# A nanobody against a LAGLIDADG homing endonuclease

Let us begin with the surface that the binder covered. Our target was a homing endonuclease LAGLIDADG domain-containing protein, and the site was largely helical, with alanines and larger hydrophobic side chains interspersed with charged ones.

The target sequence: MITEADREDVIWLAGLLEGEGTFDLHRGKYPRVRVAMCDRDVVGRAATLFGSTIRLTLKPAPFQATWHAEISGARAVEIMTAVLPHMGARRSAKIAEVLGRAAMRKETRGSIPGPRLTRPPGLLHSSK

The starting binder, a nanobody of 118 residues: QVQLVESGGGLVQPGGSLRLSCAASGFTVKDSIMTWVRQAPGKGPEWIAVIVGDRIFTRTDSTKGRFTISRDNAKNTLYLQMTSLKPEDTALYYCAKISTDEGPKDYRGPGTQVTVSS

Structure prediction before any mutation:
């Protein structure tokens, strides 16, 4: 979890994400945190805290190349939770929106009746 | 096994109040990101409220402060208190858990129907 990170790292990341970060849904489904900047060292530090790699997007002259870091899913939710106390109102509301929209997915595991739902042996039905 | 079971819905007249409950098992509500979502007939789902740690976020554009999320940690139960209900609040209301430790698994209950009609 990002909560294992130094408090100074969380506050630094919150400041970066307030100015340069994007909170959204990957594939309309998975919470995602992204940052993109020309500064490799800054994006590299963010990627370390994300637990991700960095990616370079080359651009035709005269535009500078852009470094990217992003993370999706459970780790993104951990990052959102960790930075939330330090974010301004607009970004806090965006994080809440992303989390709320992620919860609108239709995986209804708690609604399956009975204590045991045995999958039939025909899982590989198309193996003909 | 994670389960969420909503209750407290029903038929109510405009201006009325309801308290929805979401009984949880297989995880601790206090330690989880919990949400209330509603889906009106023929419409897409709409998130209503999110609780993250000590922080509560409620949509103000559609509910205008009429709905309050809370939890009872001793009963492992999430609540939605609804007041001043309007016909446009008619929907299936369900709670959902967002996982932080097992990838993108999100769990929701089957929902409880709220119908606001004279």
């Amino acid at each position: 979890m990002i909560t294992e990170a130094d408090r100074e790292d969380v506050i630094w990341l919150a400041g970066l994400l307030e100015g340069e970060g994007t909170f959204d849904l990957h594939r309309g489904k998975y919470p995602r945190v992204r940052v993109a900047m020309c500064d490799r060292d800054v994006v590299g530090r963010a990627a370390t805290l994300f637990g991700s790699t960095i990616r370079l997007t080359l651009k035709p002259a005269p535009f500078q190349a852009t470094w990217h870091a992003e993370i999706s899913g459970a780790r993104a939710v951990e990052i959102m939770t960790a930075v939330l106390p330090h974010m301004g109102a607009r970004r806090s509301a965006k994080i809440a929106e992303v989390l709320g929209r992620a919860a609108m997915r239709k995986e209804t595991r708690g609604s399956i009746p009975g204590p045991r739902l045995t999958r039939p042996p025909g899982l590989l039905h198309s193996s003909k | 096994q994670v389960q969420l079971v909503e209750s407290g819905g029903g038929l109510v007249q405009p201006g009325g109040s309801l308290r929805l409950s979401c009984a949880a098992s297989g995880f601790t509500v206090k330690d989880s990101i919990m949400t209330w979502v509603r889906q009106a007939p023929g419409k897409g789902p709409e998130w209503i409220a999110v609780i993250v740690g000590d922080r509560i976020f409620t949509r103000t554009d559609s509910t205008k402060g009429r709905f309050t999320i809370s939890r009872d940690n001793a009963k492992n139960t999430l609540y939605l208190q609804m007041t001043s209900l309007k016909p446009e609040d008619t929907a299936l209301y369900y709670c959902a858990k967002i996982s932080t430790d097992e990838g993108p698994k999100d769990y929701r209950g089957p929902g409880t129907q709220v119908t606001v009609s004279s």

All structures here were computed, and every change in binding reflects a prediction model's assessment of the interface, with nothing measured. Numbering runs sequentially along each chain and follows no antibody convention.

At the start, the nanobody's second binding loop, CDR2, lay against target Thr81 and Leu84. Its framework covered target Met104, and its third loop, CDR3, reached target Tyr30, Val77 and Arg105. Each variant was made by replacing binder residues in the best design so far, which I will call the baseline.

## Val52→Leu + Gly103→Asp

Val52, in CDR2, rested against target Thr81 and Leu84, while Gly103, in CDR3, had no steady partner. The prediction was that this mutant should bind less avidly than the baseline. Leu52 touched the same pair and Asp103 found nothing to hold, although the binder shifted and its Arg55 gained a hydrogen bond to target Ser92. The longer leucine may have fitted less comfortably, but either replacement could have been responsible.

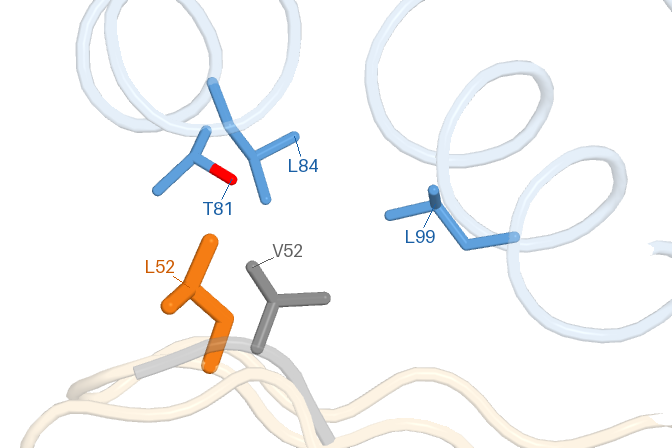
Val52→Leu beside target Thr81, Leu84 and Leu99, with the old side chain in gray, the new one in orange and target residues in blue. Each close-up shows one of several predicted models, with close polar atoms joined by dashes; the text goes by what most predictions agree on, which may be fewer bonds.

## Ser99→Asn

Ser99, in CDR3, only grazed target Ala74 and Val77. Predicted binding by this variant resembled that of the baseline, so serine stayed. The pose moved and Asn99 made no lasting contact, suggesting that neither polar side chain contributed much.

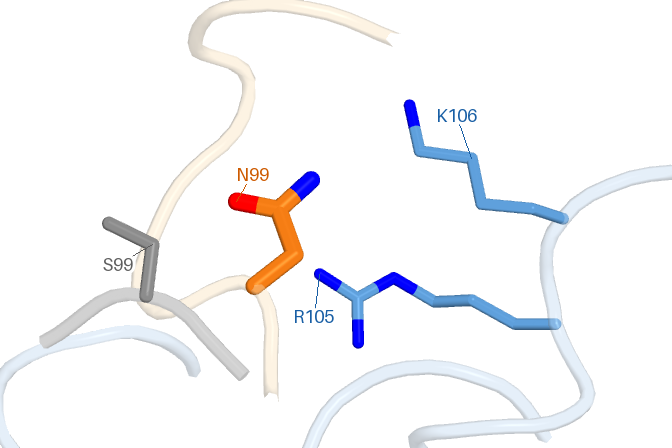
Ser99→Asn with target Arg105 and Lys106, the old binder laid onto the new pose.

## Gly103→Asp + Lys105→Leu

Within CDR3, Gly103 had no stable contact and Lys105 just brushed target Arg109. By the model's reckoning, this variant was about as good a binder as the baseline, and it was not kept. Yet binder Asp103 and Asp106 both formed salt bridges to target Lys106, and Leu105 lay against target Lys29, Ala102 and Lys106. Notice that extra contacts did not guarantee a better prediction.

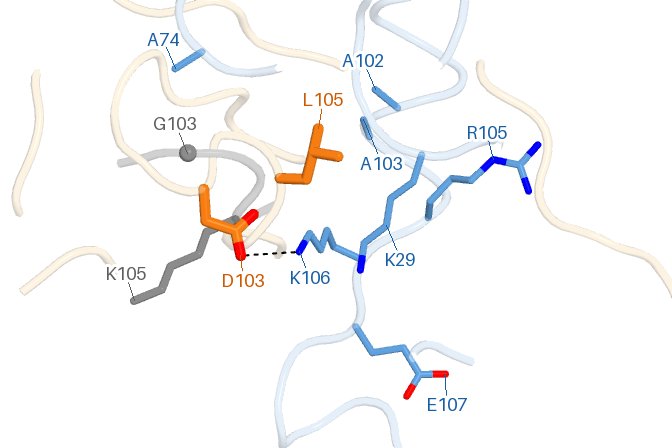
Gly103→Asp + Lys105→Leu among target residues including Lys29, Ala102 and Lys106.

## Val52→Tyr

Back in CDR2, Val52 sat on target Thr81 and Leu84. Computed binding for the tyrosine variant was far weaker than for the baseline. The model could not place the binder with confidence, so I can only infer that the large ring lacked room where a compact valine had fitted.

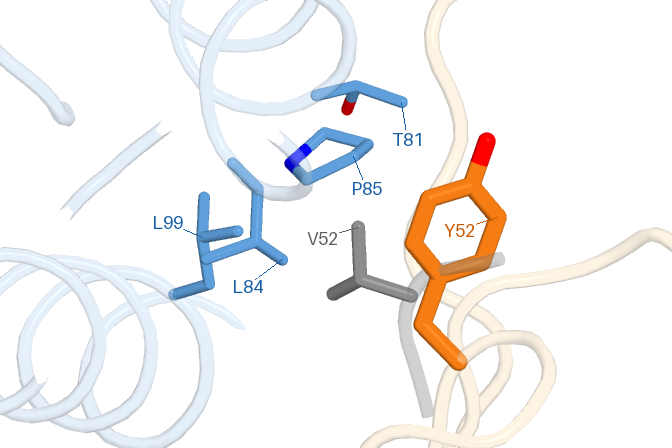
Val52→Tyr with target Thr81, Leu84, Pro85 and Leu99.

## Phe57→Leu + Pro104→Asp

Phe57, in CDR2, covered target Leu84, Ser92 and Ala96. Pro104, in CDR3, touched target Tyr30 and made a backbone hydrogen bond to target Arg105. At a quick look, the pair seemed to hurt predicted binding badly, and the baseline stood. No reliable pose emerged. Shrinking one hydrophobic side chain and exchanging another for a charge could each have been costly.

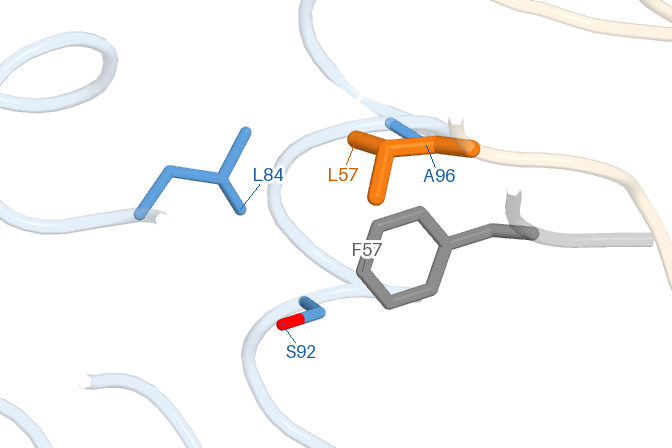
Phe57→Leu with target Leu84, Ser92 and Ala96.

## Ala96→Trp

The binder's own Ala96, at the base of CDR3, met target Ala103. The model reported severely impaired binding relative to the baseline. It offered no trustworthy arrangement of the complex, but two facing alanines probably left too little space for tryptophan.

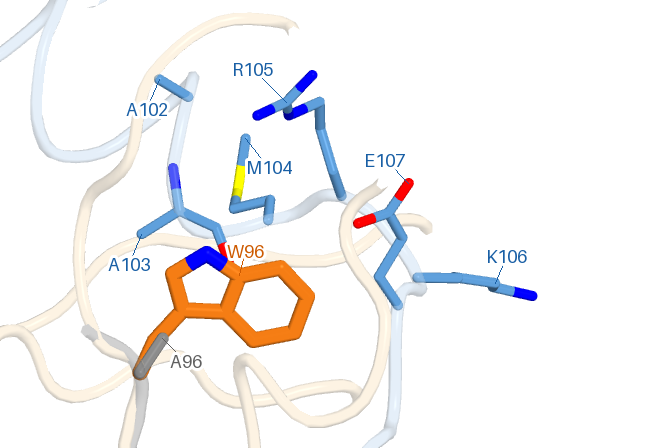
Ala96→Trp with target Ala102 through Glu107, the variant laid onto the earlier design's pose.

## Val52→Asn + Lys105→Arg

Val52 leaned on target Thr81 and Leu84, whereas Lys105 hardly reached target Arg109. This mutant, the model indicated, should bind far less avidly than the baseline. Its pose was uncertain. I would suspect the polar asparagine facing a leucine, since arginine preserved lysine's charge, but neither replacement was tested alone.

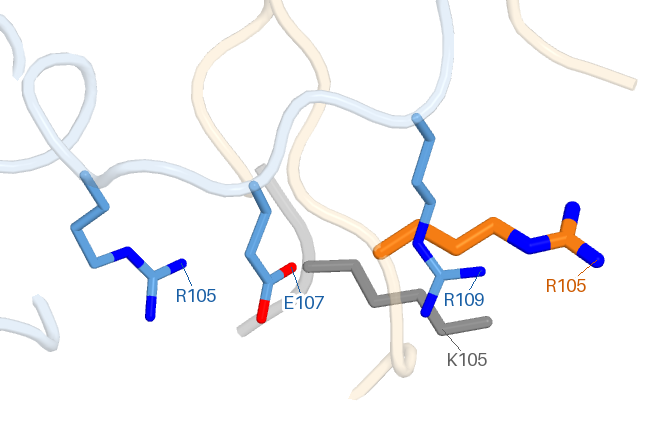
Lys105→Arg with target Arg105, Glu107 and Arg109, the variant laid onto the earlier design's pose.

## Pro104→Tyr

The baseline was still the starting design, with Pro104 against target Tyr30 and its backbone bonded to target Arg105. Predicted binding by the tyrosine variant surpassed that of the baseline, and it became the new baseline.

Tyr104 spread across target Tyr30, Pro31, Gly73, Val77 and Arg105. As the pose adjusted, binder Thr100 reached target Ala74, and binder Arg108 formed a salt bridge with target Glu107. The larger side chain probably filled a partly hydrophobic space between strand and helix that proline had left open.

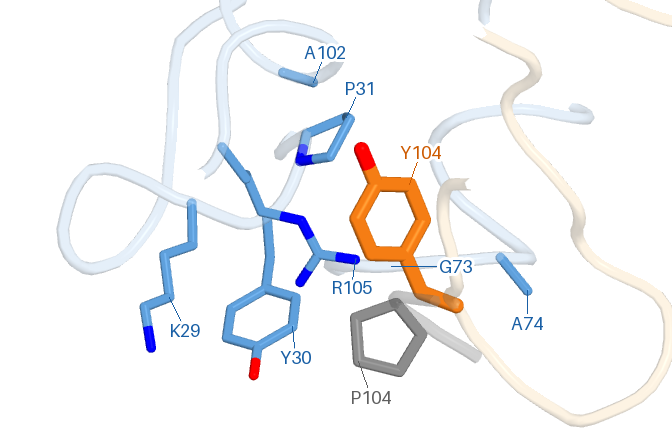
Pro104→Tyr among target residues including Tyr30, Pro31, Gly73 and Arg105.

## Ile98→Trp + Tyr104→Leu

Ile98, in CDR3, lay on target Leu99 and Ala103, and Tyr104 occupied the patch I just described. As the model reckoned it, this variant was a much weaker binder than the baseline. Trp98 met target Pro31 and Ala102 and hydrogen-bonded to the backbone of target Leu99, while Leu104 touched target Tyr30, Gly73 and Ala74. Binder Asp106 lost its packing against target Arg105, and binder Arg108 lost its salt bridge. Tryptophan may have displaced the loop, though its effect could not be separated from leucine's.

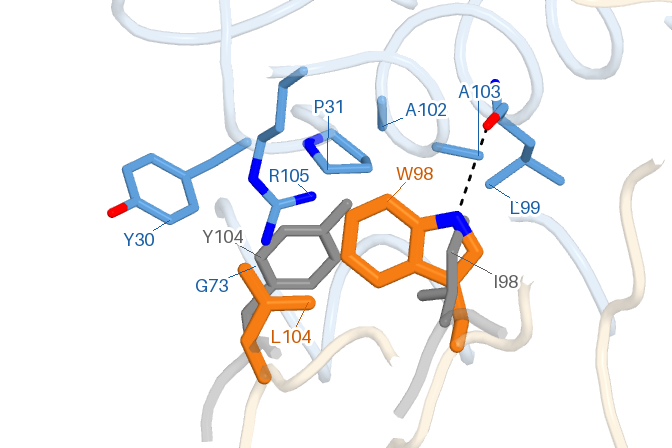
Ile98→Trp + Tyr104→Leu among target residues including Tyr30, Pro31, Leu99 and Ala102.

## Val50→Thr

Val50, in CDR2, made only glancing contact with target Ala96 and Gly100. The computation gave far weaker binding for threonine than for the baseline. Thr50 settled on target Ala96 and the binder shifted: its Ile33 left target Leu99 for Thr81 and Leu84, its Thr35 lost target Ala103, and its Gln39 met target Met104 as its Trp47 let go. Threonine is shaped much like valine, so the likely trouble was a hydroxyl in nonpolar surroundings.

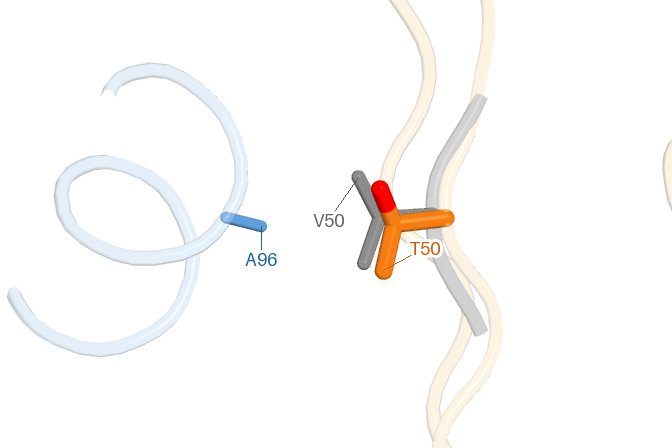
Val50→Thr with target Ala96, the old binder laid onto the new pose.

## Phe57→Leu

Here Phe57, which spanned target Leu84, Ser92 and Ala96, was replaced alone. A quick reading of the prediction suggested heavy damage to binding, and the baseline was retained. Leu57 kept target Leu84 and Ala96 but missed Ser92. Farther away, binder Tyr104 lost target Val77, and binder Arg108 parted from target Glu107. The broad ring may have helped to seat the whole nanobody.

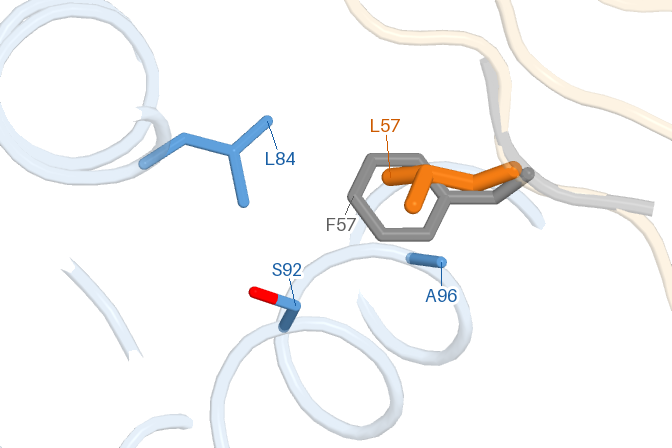
Phe57→Leu with target Leu84, Ser92 and Ala96, the old binder laid onto the new pose.

## Ile56→Pro + Tyr104→Phe

Ile56, in CDR2, had no regular target contact, while Tyr104 touched target Tyr30, Pro31, Gly73, Val77 and Arg105. The model's output was improved binding, and both replacements entered the baseline.

Phe104 exchanged target Arg105 for Ala74. Pro56 stayed clear of the target, but nearby binder Val50 and Val52 gained target Ala96 and Leu99, respectively. Binder Arg55 traded its hydrogen bond to the backbone of target Leu84 for contact with target Pro85. Proline may have steadied CDR2, or losing the hydroxyl may have suited the hydrophobic patch, and I cannot assign the credit.

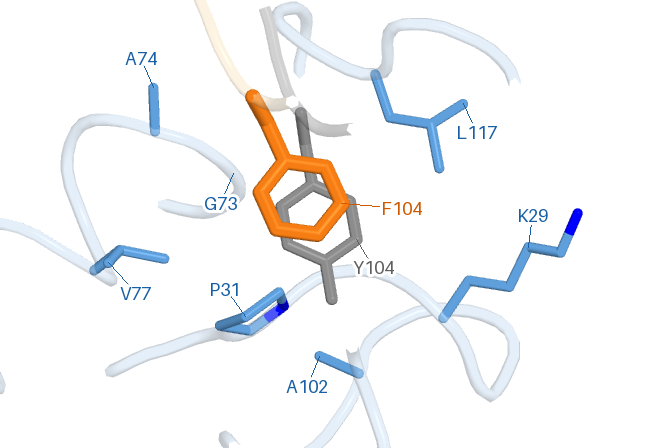
Tyr104→Phe among target residues including Pro31, Gly73, Ala74 and Val77.

## Phe104→Leu

Phe104 now covered target Tyr30, Pro31, Gly73, Ala74 and Val77. According to the prediction, the leucine mutant should bind about as the baseline did, so phenylalanine remained. Leu104 held only target Pro31, Gly73 and Ala74, and binder Val52 lost target Leu99. Apparently a sizeable hydrophobic side chain could suffice in this setting without a ring.

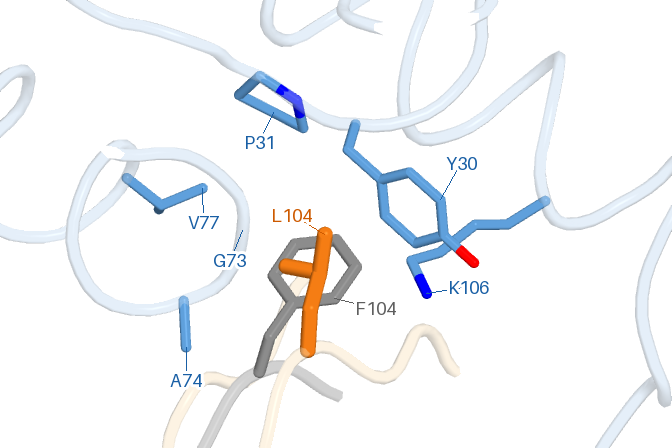
Phe104→Leu near target Tyr30, Pro31, Gly73, Ala74 and Val77, the old binder laid onto the new pose.

## Phe57→Pro + Phe104→Leu

Phe57 lay over target Leu84, Ser92 and Ala96, and Phe104 over the patch around target Pro31. Modelled binding by this variant trailed far behind that of the baseline. No dependable pose was found. Because Phe104→Leu alone had been roughly neutral, suspicion fell on Pro57, which removed the ring and may also have distorted the backbone.

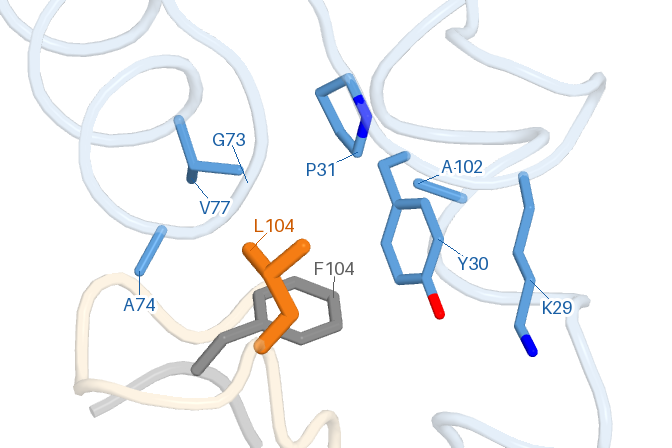
Phe104→Leu among target residues including Tyr30, Pro31, Val77 and Ala102.

## Asp106→Val

Asp106, in CDR3, held target Arg105 through a salt bridge and a backbone hydrogen bond. By the model's reckoning, the valine variant was a stronger binder, and it became the baseline.

Val106 gave up both bonds and rested on target Ala103, which binder Val37 now touched too. Binder Phe104 reached target Arg105, binder Arg55 returned from target Pro85 to the Leu84 backbone, and binder Val50 lost target Ala96. Covering a nonpolar spot was plausibly worth more than a salt bridge that had to compete with water.

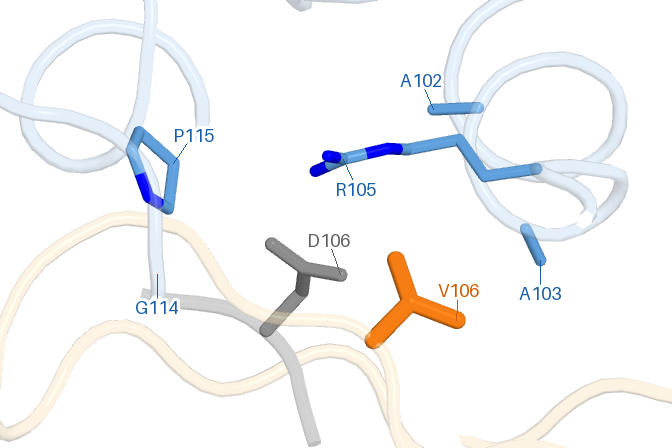
Asp106→Val among target residues including Ala102, Ala103 and Arg105.

## Ile98→Trp + Gly103→Arg

Ile98 fitted against target Val77, Leu99 and Ala103, and Gly103 skimmed target Ala74. The model returned impaired binding compared with the baseline. Trp98 gained target Pro31 and Ala102 but lost Leu99, and Arg103 found no steady partner. Binder Val37 left target Ala103, while binder Val50 regained target Ala96. Both variants containing Trp98 fared poorly, hinting at excess bulk, although neither isolated it.

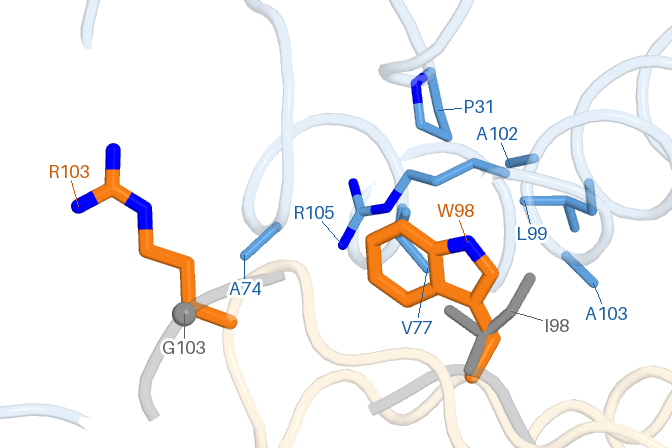
Ile98→Trp + Gly103→Arg near target Pro31, Val77, Leu99 and Ala103, the old binder laid onto the new pose.

## Gly103→Leu + Phe104→Ile

Gly103 lightly touched target Ala74, and Phe104 contacted target Tyr30, Pro31, Gly73, Ala74, Val77, Ala102 and Arg105. On a quick pass, the pair seemed to hurt predicted binding, and it was set aside. Leu103 reached target Ser111 and Ile112, but Ile104 missed target Tyr30, Ala102 and Arg105, and binder Val52, Ile98 and Thr100 also lost some packing. Isoleucine's shape or the loss of glycine's flexibility could have been the cause.

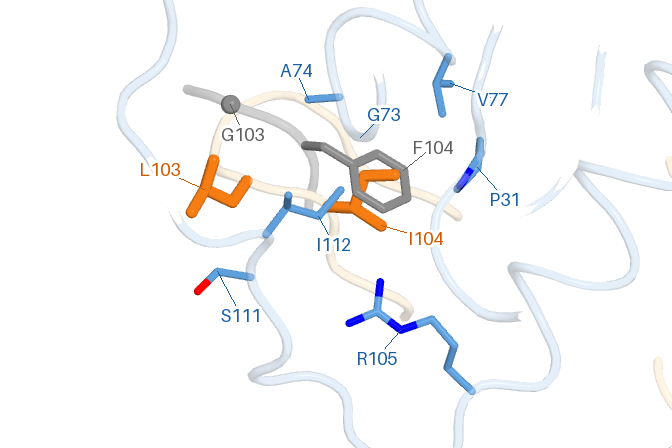
Gly103→Leu + Phe104→Ile among target residues including Pro31, Val77, Ser111 and Ile112.

## Ile56→Pro + Pro104→Phe + Asp106→Val

The best design overall carried these three replacements, and its predicted binding was far better than that of the start, with a confidently modelled interface.

Its sequence: QVQLVESGGGLVQPGGSLRLSCAASGFTVKDSIMTWVRQAPGKGPEWIAVIVGDRPFTRTDSTKGRFTISRDNAKNTLYLQMTSLKPEDTALYYCAKISTDEGFKVYRGPGTQVTVSS

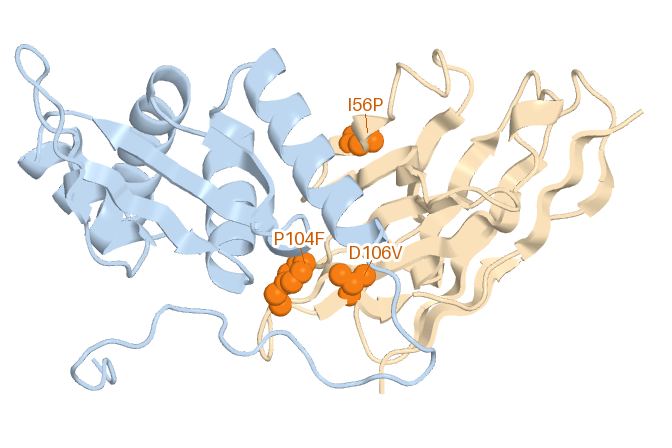
The whole final complex, with the target in pale blue, the binder in pale orange and the side chains that differ from the start as orange spheres.

So what did this target want from a binder? The predictions favored well-fitted hydrophobic side chains. In CDR3, that meant a substantial one at binder position 104, facing target Pro31, Gly73 and Ala74: tyrosine outdid proline, phenylalanine was carried forward, and leucine roughly matched it. At binder position 106, they preferred valine against target Ala103 to a salt-bridging aspartate.

In CDR2, they favored keeping compact valines at 50 and 52 and phenylalanine at 57, over the surface around target Leu84, Ala96 and Leu99. Binder Pro56 accompanied a gain and binder Ile98 seemed worth keeping, though neither position was varied alone.

The predictions argued against great bulk at binder positions 52 and 96, and possibly 98, against polarity at 50 and probably 52, and against removing the ring at 57. New contacts from binder positions 103 and 105 brought no predicted advantage in the combinations tried.